The target is a polymerase nucleotidyl transferase domain-containing protein from Clostridia.

Target sequence: MDEKIIYSMAKRIEEKFNPEKIIVFGSWAKGEAGPNSDVDILVIMDCAREKKRQMQVAIRKELREFKVPKDVIVASLSDINKHKDSWWTVYHPALKEGVVMYER

Starting nanobody, numbered sequentially along the chain: EVQLVESGGGVVQPGGSLRLSCAASGFLVSFMTMYWYRQAAGIERELIAYITHDGTTYYVDSVKGRFTISRDNSENTMYLQMNSLRAEDTGLYYCARAKSFSIDPRRVTEGQLHWGQGTLVTVSS

Co-folded model of the target and the binder:
């Protein structure tokens, strides 16, 4: 896997969306990625919860030009701090094992 | 979480050499601009060198030709090779990482960086 494309995606997210933090996680972050592995990206935003889906769609659209399989999840700061059961399993791998690409 | 741990400091005679290491965890050294700073007693930290994600390097005039910044991606470690050391090189040496891809390394501020703990270099004359 070419680390430069991951760098370029993270830089694009920072430039267009000004997030609080960008974390790459999953098989790539654990050194287990194969040629067909997704790049799993958590983008932490200081945004209202009702804006998360809108931001997630916008980020995914912005990254379409990068020709790698990828999965983008947006979380608000409050989501990260609340440890809600429905979202805990999604965020926990990124927060514990992820590679921090950017942090405001 | 992002961590930076410096090592390799010590006492050396003028004209001697030291190699400093900055072991990184929670990120990859190849992804962000990485920096070396130093701080002499009673003085603010000063930038001495940086290396960008694409391998471009910069050195301040006072160390140019004597110091070499590099990294080893397989060890996730940045290095500073210091040759021809002088008494004025004495100080605490810090590695640092940019928080953002948009930071111009020529204009970086201390608040825009993640910092290591520092390693002491003493050049005794």
């Amino acid at each position: 896997m070419d680390e430069k494309i991951i760098y370029s995606m993270a830089k694009r997210i920072e430039e267009k969306f000004n997030p609080e933090k960008i974390i790459v996680f999953g098989s790539w972050a654990k050194g287990e990625a194969g040629p067909n592995s997704d790049v799993d990206i958590l983008v932490i935003m200081d945004c209202a919860r009702e804006k998360k889906r809108q931001m997630q769609v916008a980020i995914r659209k912005e990254l379409r030009e990068f020709k790698v399989p990828k999965d983008v999840i947006v979380a608000s700061l409050s989501d990260i701090n609340k440890h809600k059961d429905s979202w805990w399993t999604v965020y926990h791998p990124a927060l514990k094992e992820g590679v921090v690409m950017y942090e405001r | 979480e992002v961590q930076l741990v410096e090592s390799g400091g010590g006492v050396v005679q003028p004209g001697g050499s030291l190699r400093l290491s900055c072991a990184a965890s929670g990120f990859l050294v190849s992804f962000m601009t990485m920096y070396w700073y130093r701080q002499a007693a009673g003085i603010e930290r000063e930038l001495i060198a940086y290396i960008t994600h694409d391998g471009t390097t910069y050195y301040v005039d006072s160390v140019k030709g004597r110091f070499t910044i590099s990294r080893d991606n397989s060890e996730n470690t940045m290095y500073l090779q210091m040759n021809s050391l002088r008494a004025e090189d004495t100080g605490l040496y810090y590695c640092a990482r940019a928080k953002s891809f948009s930071i111009d390394p020529r204009r970086v501020t201390e608040g825009q960086l993640h910092w290591g703990q520092g390693t002491l270099v003493t050049v005794s004359s």

All structures and outcomes here were computed, so each verdict reflects a predicted interface and no measured affinity.

## Candidate 1: CDR1

The substitutions L28->F + F31->L lowered predicted affinity sharply relative to the starting design, which remained the template. In that design, binder L28 lay against target W28, and binder F31 contacted target E3, I6, W28 and M101. The candidate could not be placed reliably, leaving no new contacts to interpret. Moving the aromatic bulk from position 31 to 28 may have spoiled the fit to this largely hydrophobic patch, but the two effects could not be separated.

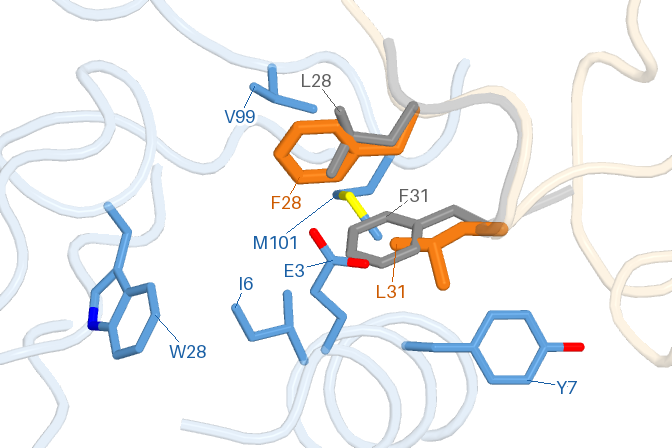
Binder F31->L and L28->F, with old side chains in gray, new ones in orange, and target E3, I6, Y7, W28, V99 and M101 in blue. Dashes in these pictures mark polar contacts in a single prediction; the text counts only contacts that most of the models share.

## Candidate 2: CDR2 and CDR3

With H53->R + K99->R + S100->H, the nanobody was much less likely to bind, by the model. Binder H53 had packed against and hydrogen-bonded to target Y7, while binder K99 paired backbones with target E103. Binder S100 had hydrogen-bonded to target E14 beside Y102. No dependable binding mode emerged. A histidine ring may fit poorly where the small serine sat, though either arginine could also have contributed.

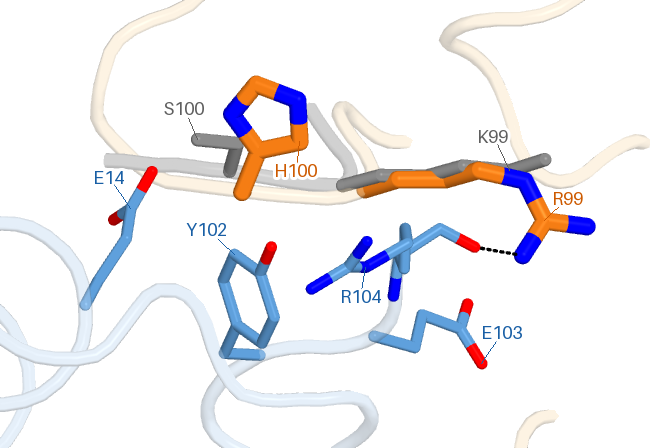
Binder K99->R and S100->H with target E14, Y102, E103 and R104.

## Candidate 3: CDR1

F27->L + S30->T + F31->L left predicted affinity about the same, and the template was kept. Binder position 27 lost its marginal contact with target V99 and V100, and T30 did not reproduce the serine's hydrogen bond to target E3. Binder L31 gave up the phenylalanine's packing and only grazed target Y7. Some CDR3 hydrogen bonds to target E14 also disappeared. The contacts do not explain why these losses cost so little.

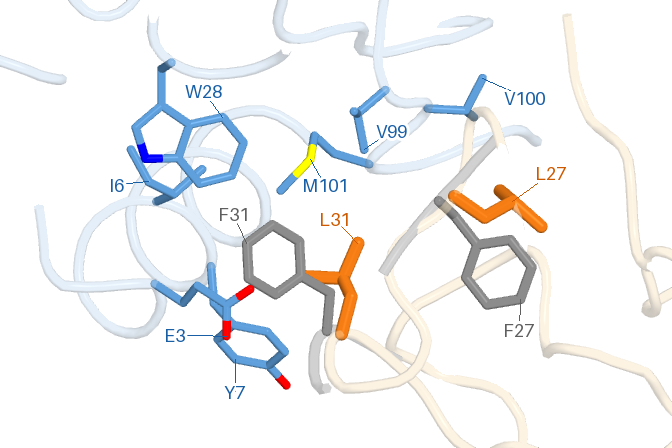
Binder F31->L and F27->L with target E3, I6, Y7, W28 and V99 to M101.

## Candidate 4: all three CDRs

Predicted affinity fell steeply with F31->D + H53->F + R97->W. In the template, F31 covered the hydrophobic patch, H53 hydrogen-bonded to target Y7, and R97 hydrogen-bonded to the backbone of target V100. The new complex was too uncertain to read, but each substitution had a plausible cost. Aspartate is expensive to bury, phenylalanine lacks histidine's polar nitrogens, and tryptophan cannot mimic the flexible reach of arginine.

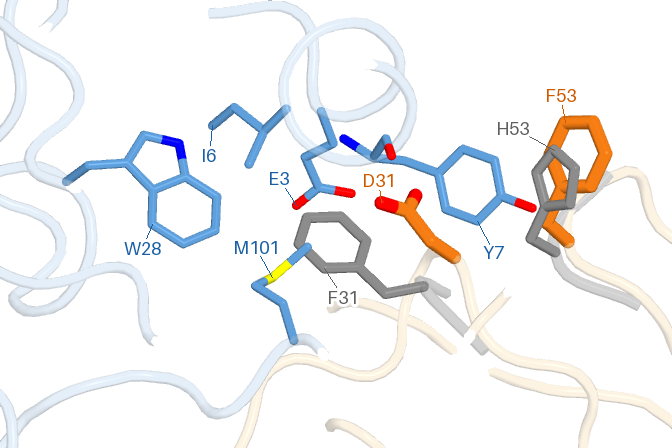
Binder F31->D and H53->F, laid onto the template's pose, with target E3, I6, Y7, W28 and M101.

## Candidate 5: CDR1 and CDR3

F31->W + K99->R + F101->L increased predicted affinity, and this candidate became the template. Binder W31 kept contact with target E3, I6 and M101, reached V24 and V99 in place of W28, and hydrogen-bonded to E3. An indole offers a broad nonpolar face and an NH donor, which probably suits a hydrophobic patch with an acidic rim.

Binder R99 preserved the backbone pairing with target E103 and added a hydrogen bond to the backbone of target R104. Binder L101 packed less widely than phenylalanine, but still met target Y7, A10, K11 and M101, and its backbone now bonded to Y7 as well as E14. Elsewhere, binder R97 gained a bond to the target M101 backbone, while binder L28 and S30 let go of target W28 and E3, respectively. No single substitution could be credited.

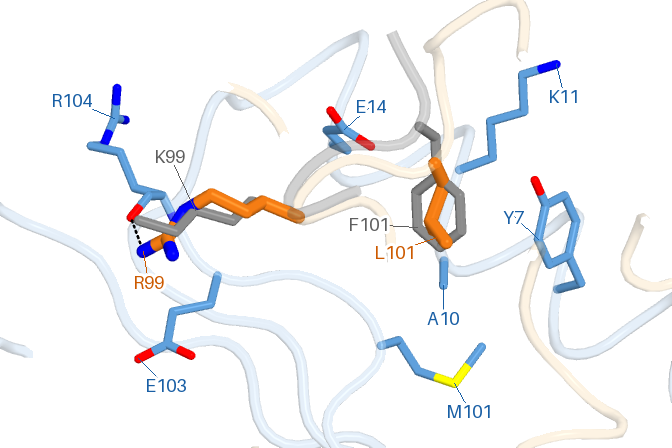
Binder F101->L and K99->R with target Y7, A10, K11, E14, M101, E103 and R104.

## Candidate 6: CDR1 and CDR3

The pair M32->F + S100->H gave a far lower predicted affinity than the new template. Binder M32 had only brushed target M101, whereas S100 engaged target E14 and Y102. The model found no convincing arrangement for the complex. Histidine at 100 had again accompanied a collapse, although a rigid phenyl ring next to binder W31 was also a possible cause.

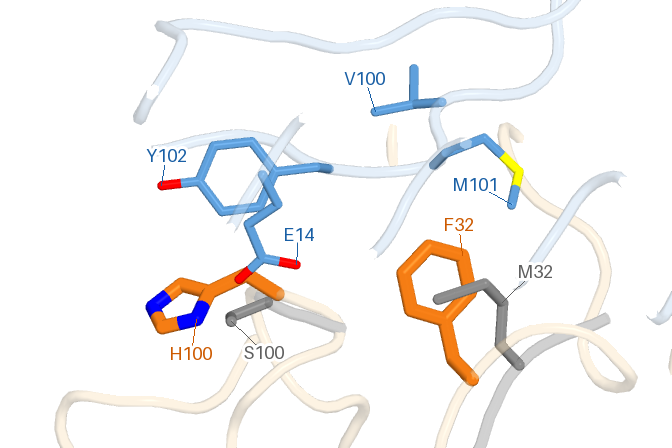
Binder S100->H and M32->F with target E14, V100, M101 and Y102.

## Candidate 7: CDR1

L28->F + M32->L made the nanobody more likely to bind, by the model, and both substitutions entered the template. Binder F28 retained the leucine's contact with target V99 and extended to A29. Binder L32 packed against target Y7, replacing the methionine's glancing contact with M101. In addition, binder W31 picked up target W28, and binder D54 met target K4, suggesting a closer fit overall. Phenylalanine at 28 had also been part of candidate 1, so that loss did not mean the position rejected a ring.

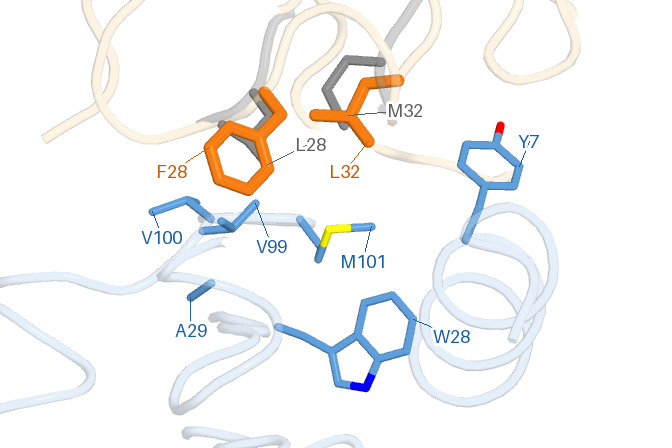
Binder L28->F and M32->L with target Y7, W28, A29 and V99 to M101.

## Candidate 8: CDR3

Predicted affinity was higher with A98->P + R106->E + Q112->N, and all three were carried forward. None of these binder positions made a persistent contact with the target before or after, so the contacts do not account for the gain. Proline restricts the backbone and might have steadied the loop between binder R97 and R99, but that is conjecture.

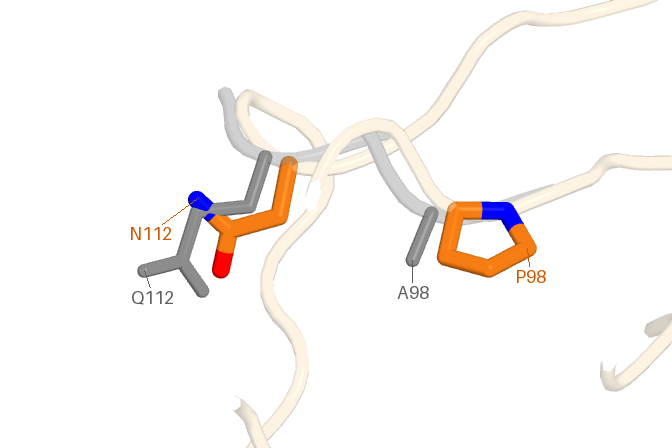
Binder A98->P and Q112->N, with no target residue near enough to be drawn.

## Candidate 9: CDR1 and CDR2

F28->P + W31->L + H53->R decreased predicted affinity, so candidate 8 stayed as the template. Binder P28 held on to target V99 but lost A29. Binder W31 had spanned target E3, I6, V24, W28, V99 and M101, of which leucine reached only M101. Binder R53 lay against target Y7, as the histidine had. Binder L32 also left Y7, and S102 lost its backbone bond to target E14 and its contact with E15. Thinner CDR1 packing seems the likeliest explanation.

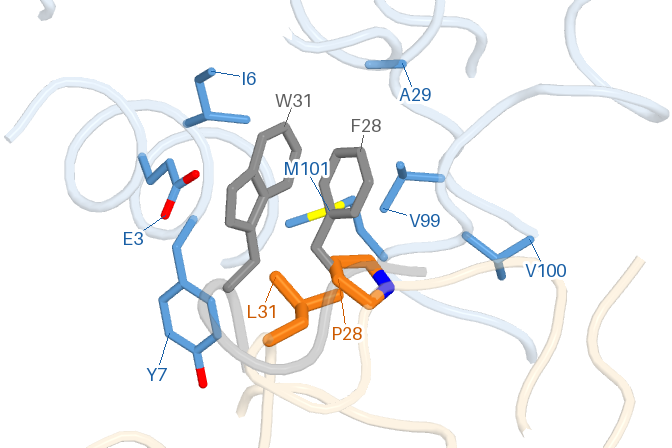
Binder W31->L and F28->P with target E3, I6, Y7, A29 and V99 to M101.

## Candidate 10: CDR1 and CDR3

By the model, W31->H + R97->K + H114->K made binding much less likely. The template used W31 to cover the hydrophobic patch, R97 to bond to the backbone of target V100 and M101, and H114 to bond to target E103. No trustworthy pose remained. Histidine is smaller and more polar than tryptophan, and lysine keeps arginine's charge without its spread of hydrogen-bond donors, so both packing and backbone recognition may have suffered.

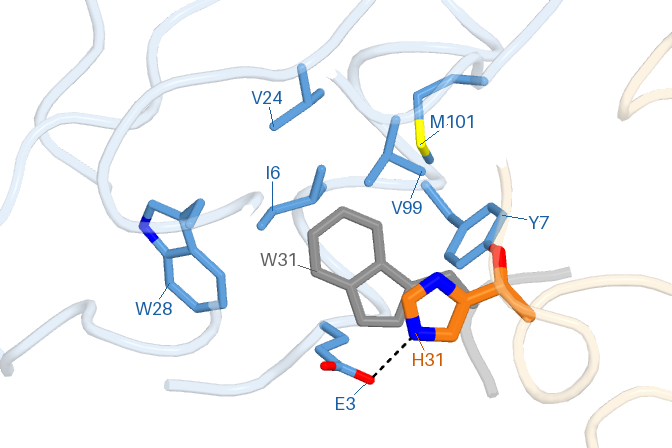
Binder W31->H with target E3, I6, Y7, V24, W28, V99 and M101.

## Candidate 11: CDR1 and CDR3

A large drop in predicted affinity followed W31->M + S100->W + H114->N, and the model could not settle on a complex. Methionine is hydrophobic but lacks the flat face that binder W31 presented to the patch. Tryptophan at 100 put a bulky ring where serine had bonded to target E14, and asparagine may not have reached target E103 as H114 did. Any of these could have mattered.

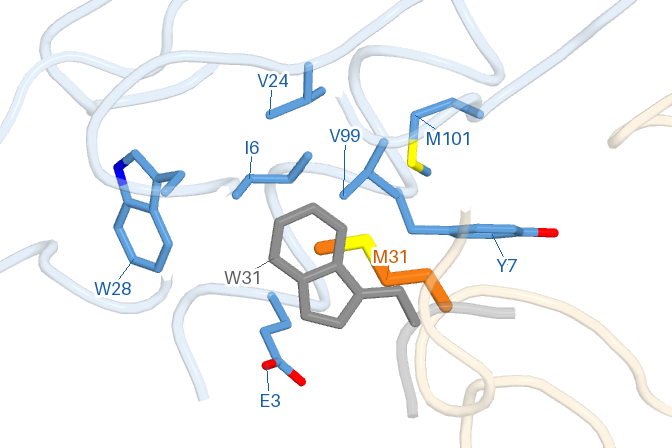
Binder W31->M with target E3, I6, Y7, V24, W28, V99 and M101.

## Candidate 12: CDR1 and CDR3

For W31->F + S100->F, predicted affinity was far lower. The template's contacts at the hydrophobic patch and at target E14 and Y102 had no reliable counterpart in the candidate. Phenylalanine at 31 had supported a defined interface in the starting design, which casts some suspicion on the ring at 100. The background had since changed, however, and losing the indole may also have been costly.

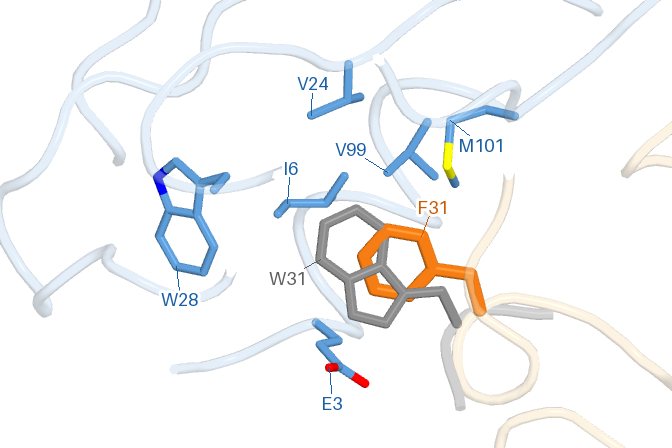
Binder W31->F with target E3, I6, V24, W28, V99 and M101.

## Candidate 13: CDR1 and CDR3

Predicted affinity was essentially unchanged by F28->I + R99->K + S100->M, which were not adopted. Binder I28 touched target V99 but not A29, and K99 kept the backbone pairing with target E103 while losing the bond to R104. Binder M100 gave up the hydrogen bond to target E14 and lay along Y102 and R104.

Elsewhere, binder W31 bonded to target E3 and binder H53 met target K4, while binder L32 and S102 lost their packing against target Y7 and E15, respectively. Gains and losses apparently balanced. The serine hydroxyl was dispensable here, perhaps because flexible methionine could find other packing.

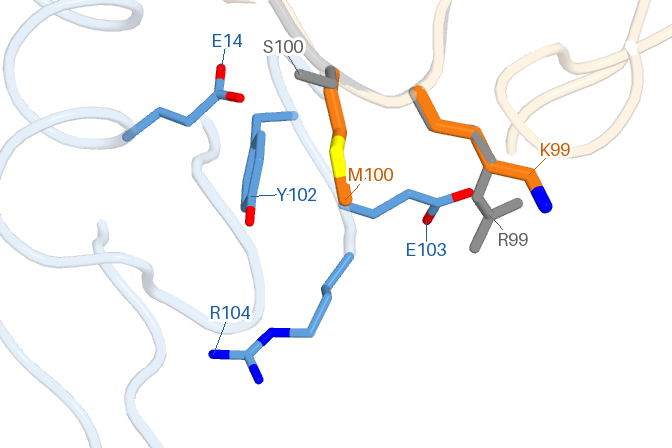
Binder R99->K and S100->M with target E14, Y102, E103 and R104.

## Candidate 14: CDR1 and CDR3

G26->E + S30->D + R97->G reduced predicted affinity greatly. Binder S30 had no lasting contact in the template, but G26 paired backbones with target V100, and R97 bonded to the main chain of target V100 and M101. The candidate's placement was uncertain. Adding a side chain at 26 while removing one at 97 plausibly disturbed the hold on this target strand from both loops.

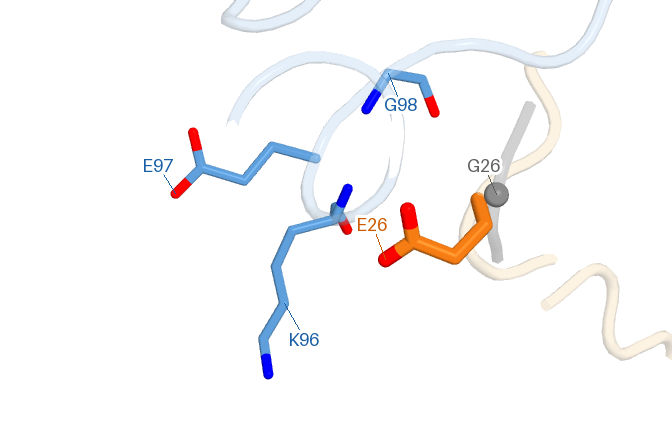
Binder G26->E, laid onto the template's pose, with target K96, E97 and G98.

## Candidate 15: CDR1 and CDR3

The candidate carrying F27->R + S100->M + L101->V was far less likely to bind, by the model, and had no well-defined pose. Methionine at 100 had been tolerated in candidate 13, which points toward the other substitutions. The shorter, β-branched valine may not have matched the packing of L101 against target Y7, A10, K11 and M101. Binder F27 had only skimmed target V99 and V100, but its ring may have supported the shape of CDR1.

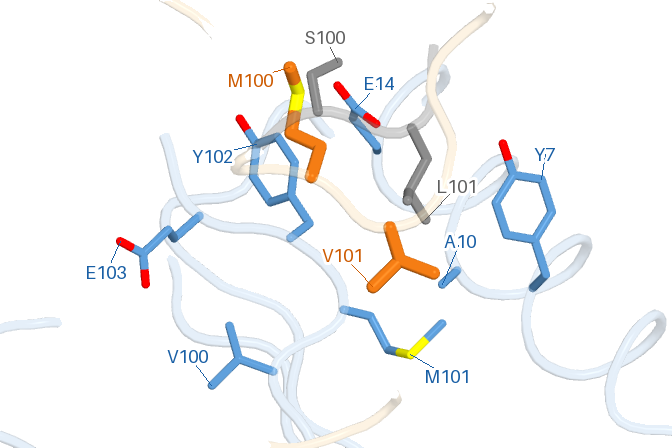
Binder L101->V and S100->M, laid onto the template's pose, with target Y7, A10, E14 and V100 to E103.

## Candidate 16: CDR1 and CDR3

With F27->Y + S30->G + R99->Y, predicted affinity decreased markedly. Of the replaced binder residues, only R99 had substantial contacts, with target E103 and R104, and no new ones could be assigned with confidence. Tyrosine removed a positive charge beside the acidic E103, a charge that both lysine and arginine supplied. Changes to CDR1, including a more flexible glycine, could also have contributed.

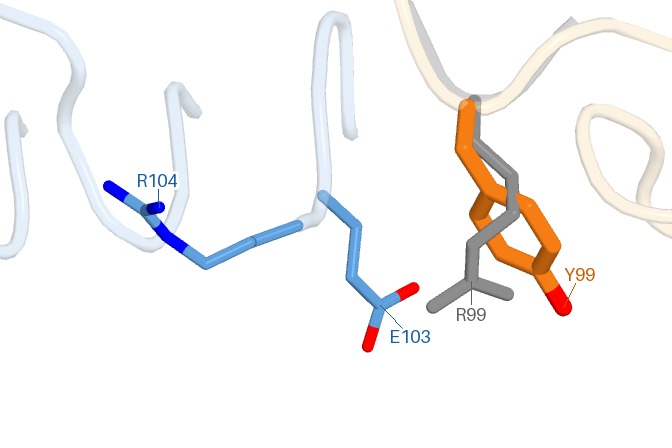
Binder R99->Y with target E103 and R104.

## Candidate 17: CDR1

F28->L + W31->Y + L32->F sent predicted affinity far below the template's. The original binder residues had together covered the hydrophobic patch and neighbouring target A29 and Y7, whereas their replacements yielded no credible complex. Leucine at 28 had been acceptable earlier, so the likelier problems were burying a tyrosine hydroxyl at 31 or crowding position 32 with a ring, as candidate 6 may have done.

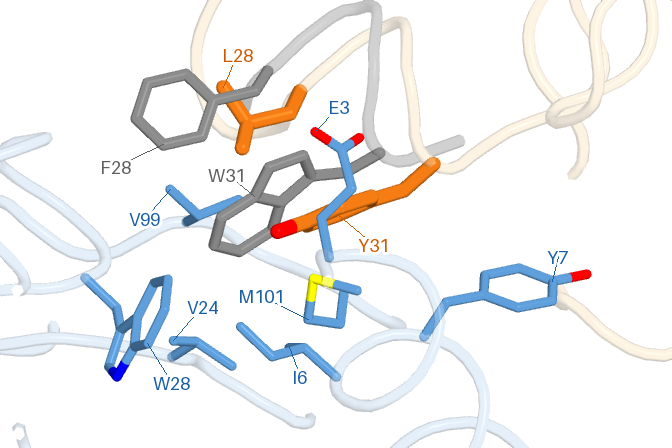
Binder W31->Y and F28->L with target E3, I6, Y7, V24, W28, V99 and M101.

## Candidate 18: CDR1 and CDR3

Predicted affinity was much lower with W31->V + S100->G. Binder V31 reached only target E3 and M101, losing I6, V24, W28 and V99. Binder G100 lacked the serine's hydrogen bond and made only faint contact with target E14, M101 and Y102. Binder F28 shifted from target A29 to W28, and L32 came away from target Y7. The smaller residues probably left both sites underfilled.

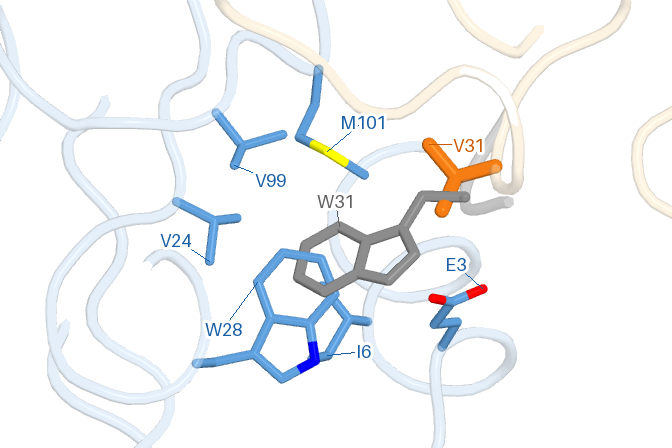
Binder W31->V with target E3, I6, V24, W28, V99 and M101.

## What the predictions favor

Candidate 8 was the best design overall, with a confidently modelled interface and a far higher predicted affinity than the start. It carried L28->F + F31->W + M32->L + A98->P + K99->R + F101->L + R106->E + Q112->N.

Final sequence: EVQLVESGGGVVQPGGSLRLSCAASGFFVSWLTMYWYRQAAGIERELIAYITHDGTTYYVDSVKGRFTISRDNSENTMYLQMNSLRAEDTGLYYCARPRSLSIDPERVTEGNLHWGQGTLVTVSS

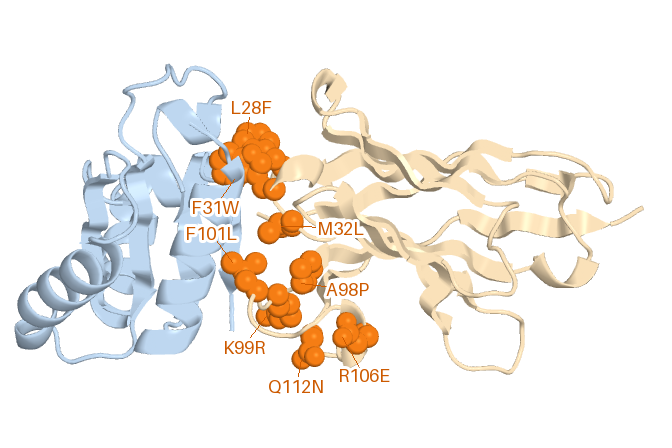
The final complex, with the target in pale blue, the binder in pale orange, and side chains that differ from the start as orange spheres.

The predictions favor a binder that covers the target's hydrophobic patch around I6, V24, W28, V99 and M101 with a broad aromatic side chain. Tryptophan at binder position 31 served best, flanked by a hydrophobic residue such as phenylalanine at 28 and by leucine at 32 against target Y7.

They also favor hydrogen bonds along the target backbone from V100 to R104. These came from binder G26, R97 and a long basic residue at 99, with H114 also bonding to target E103. Against the target helix, the preferred arrangement was leucine at 101 packing among Y7, A10 and K11, with serines at 100 and 102 bonding to E14. Methionine at 100 was tolerated in one combination.

The predictions argue against shrinking W31, placing rings at 32 or 100, and replacing G26 or R97. Because substitutions always came in groups, these preferences are inferences, firmest where a pattern recurred, as at positions 31 and 100.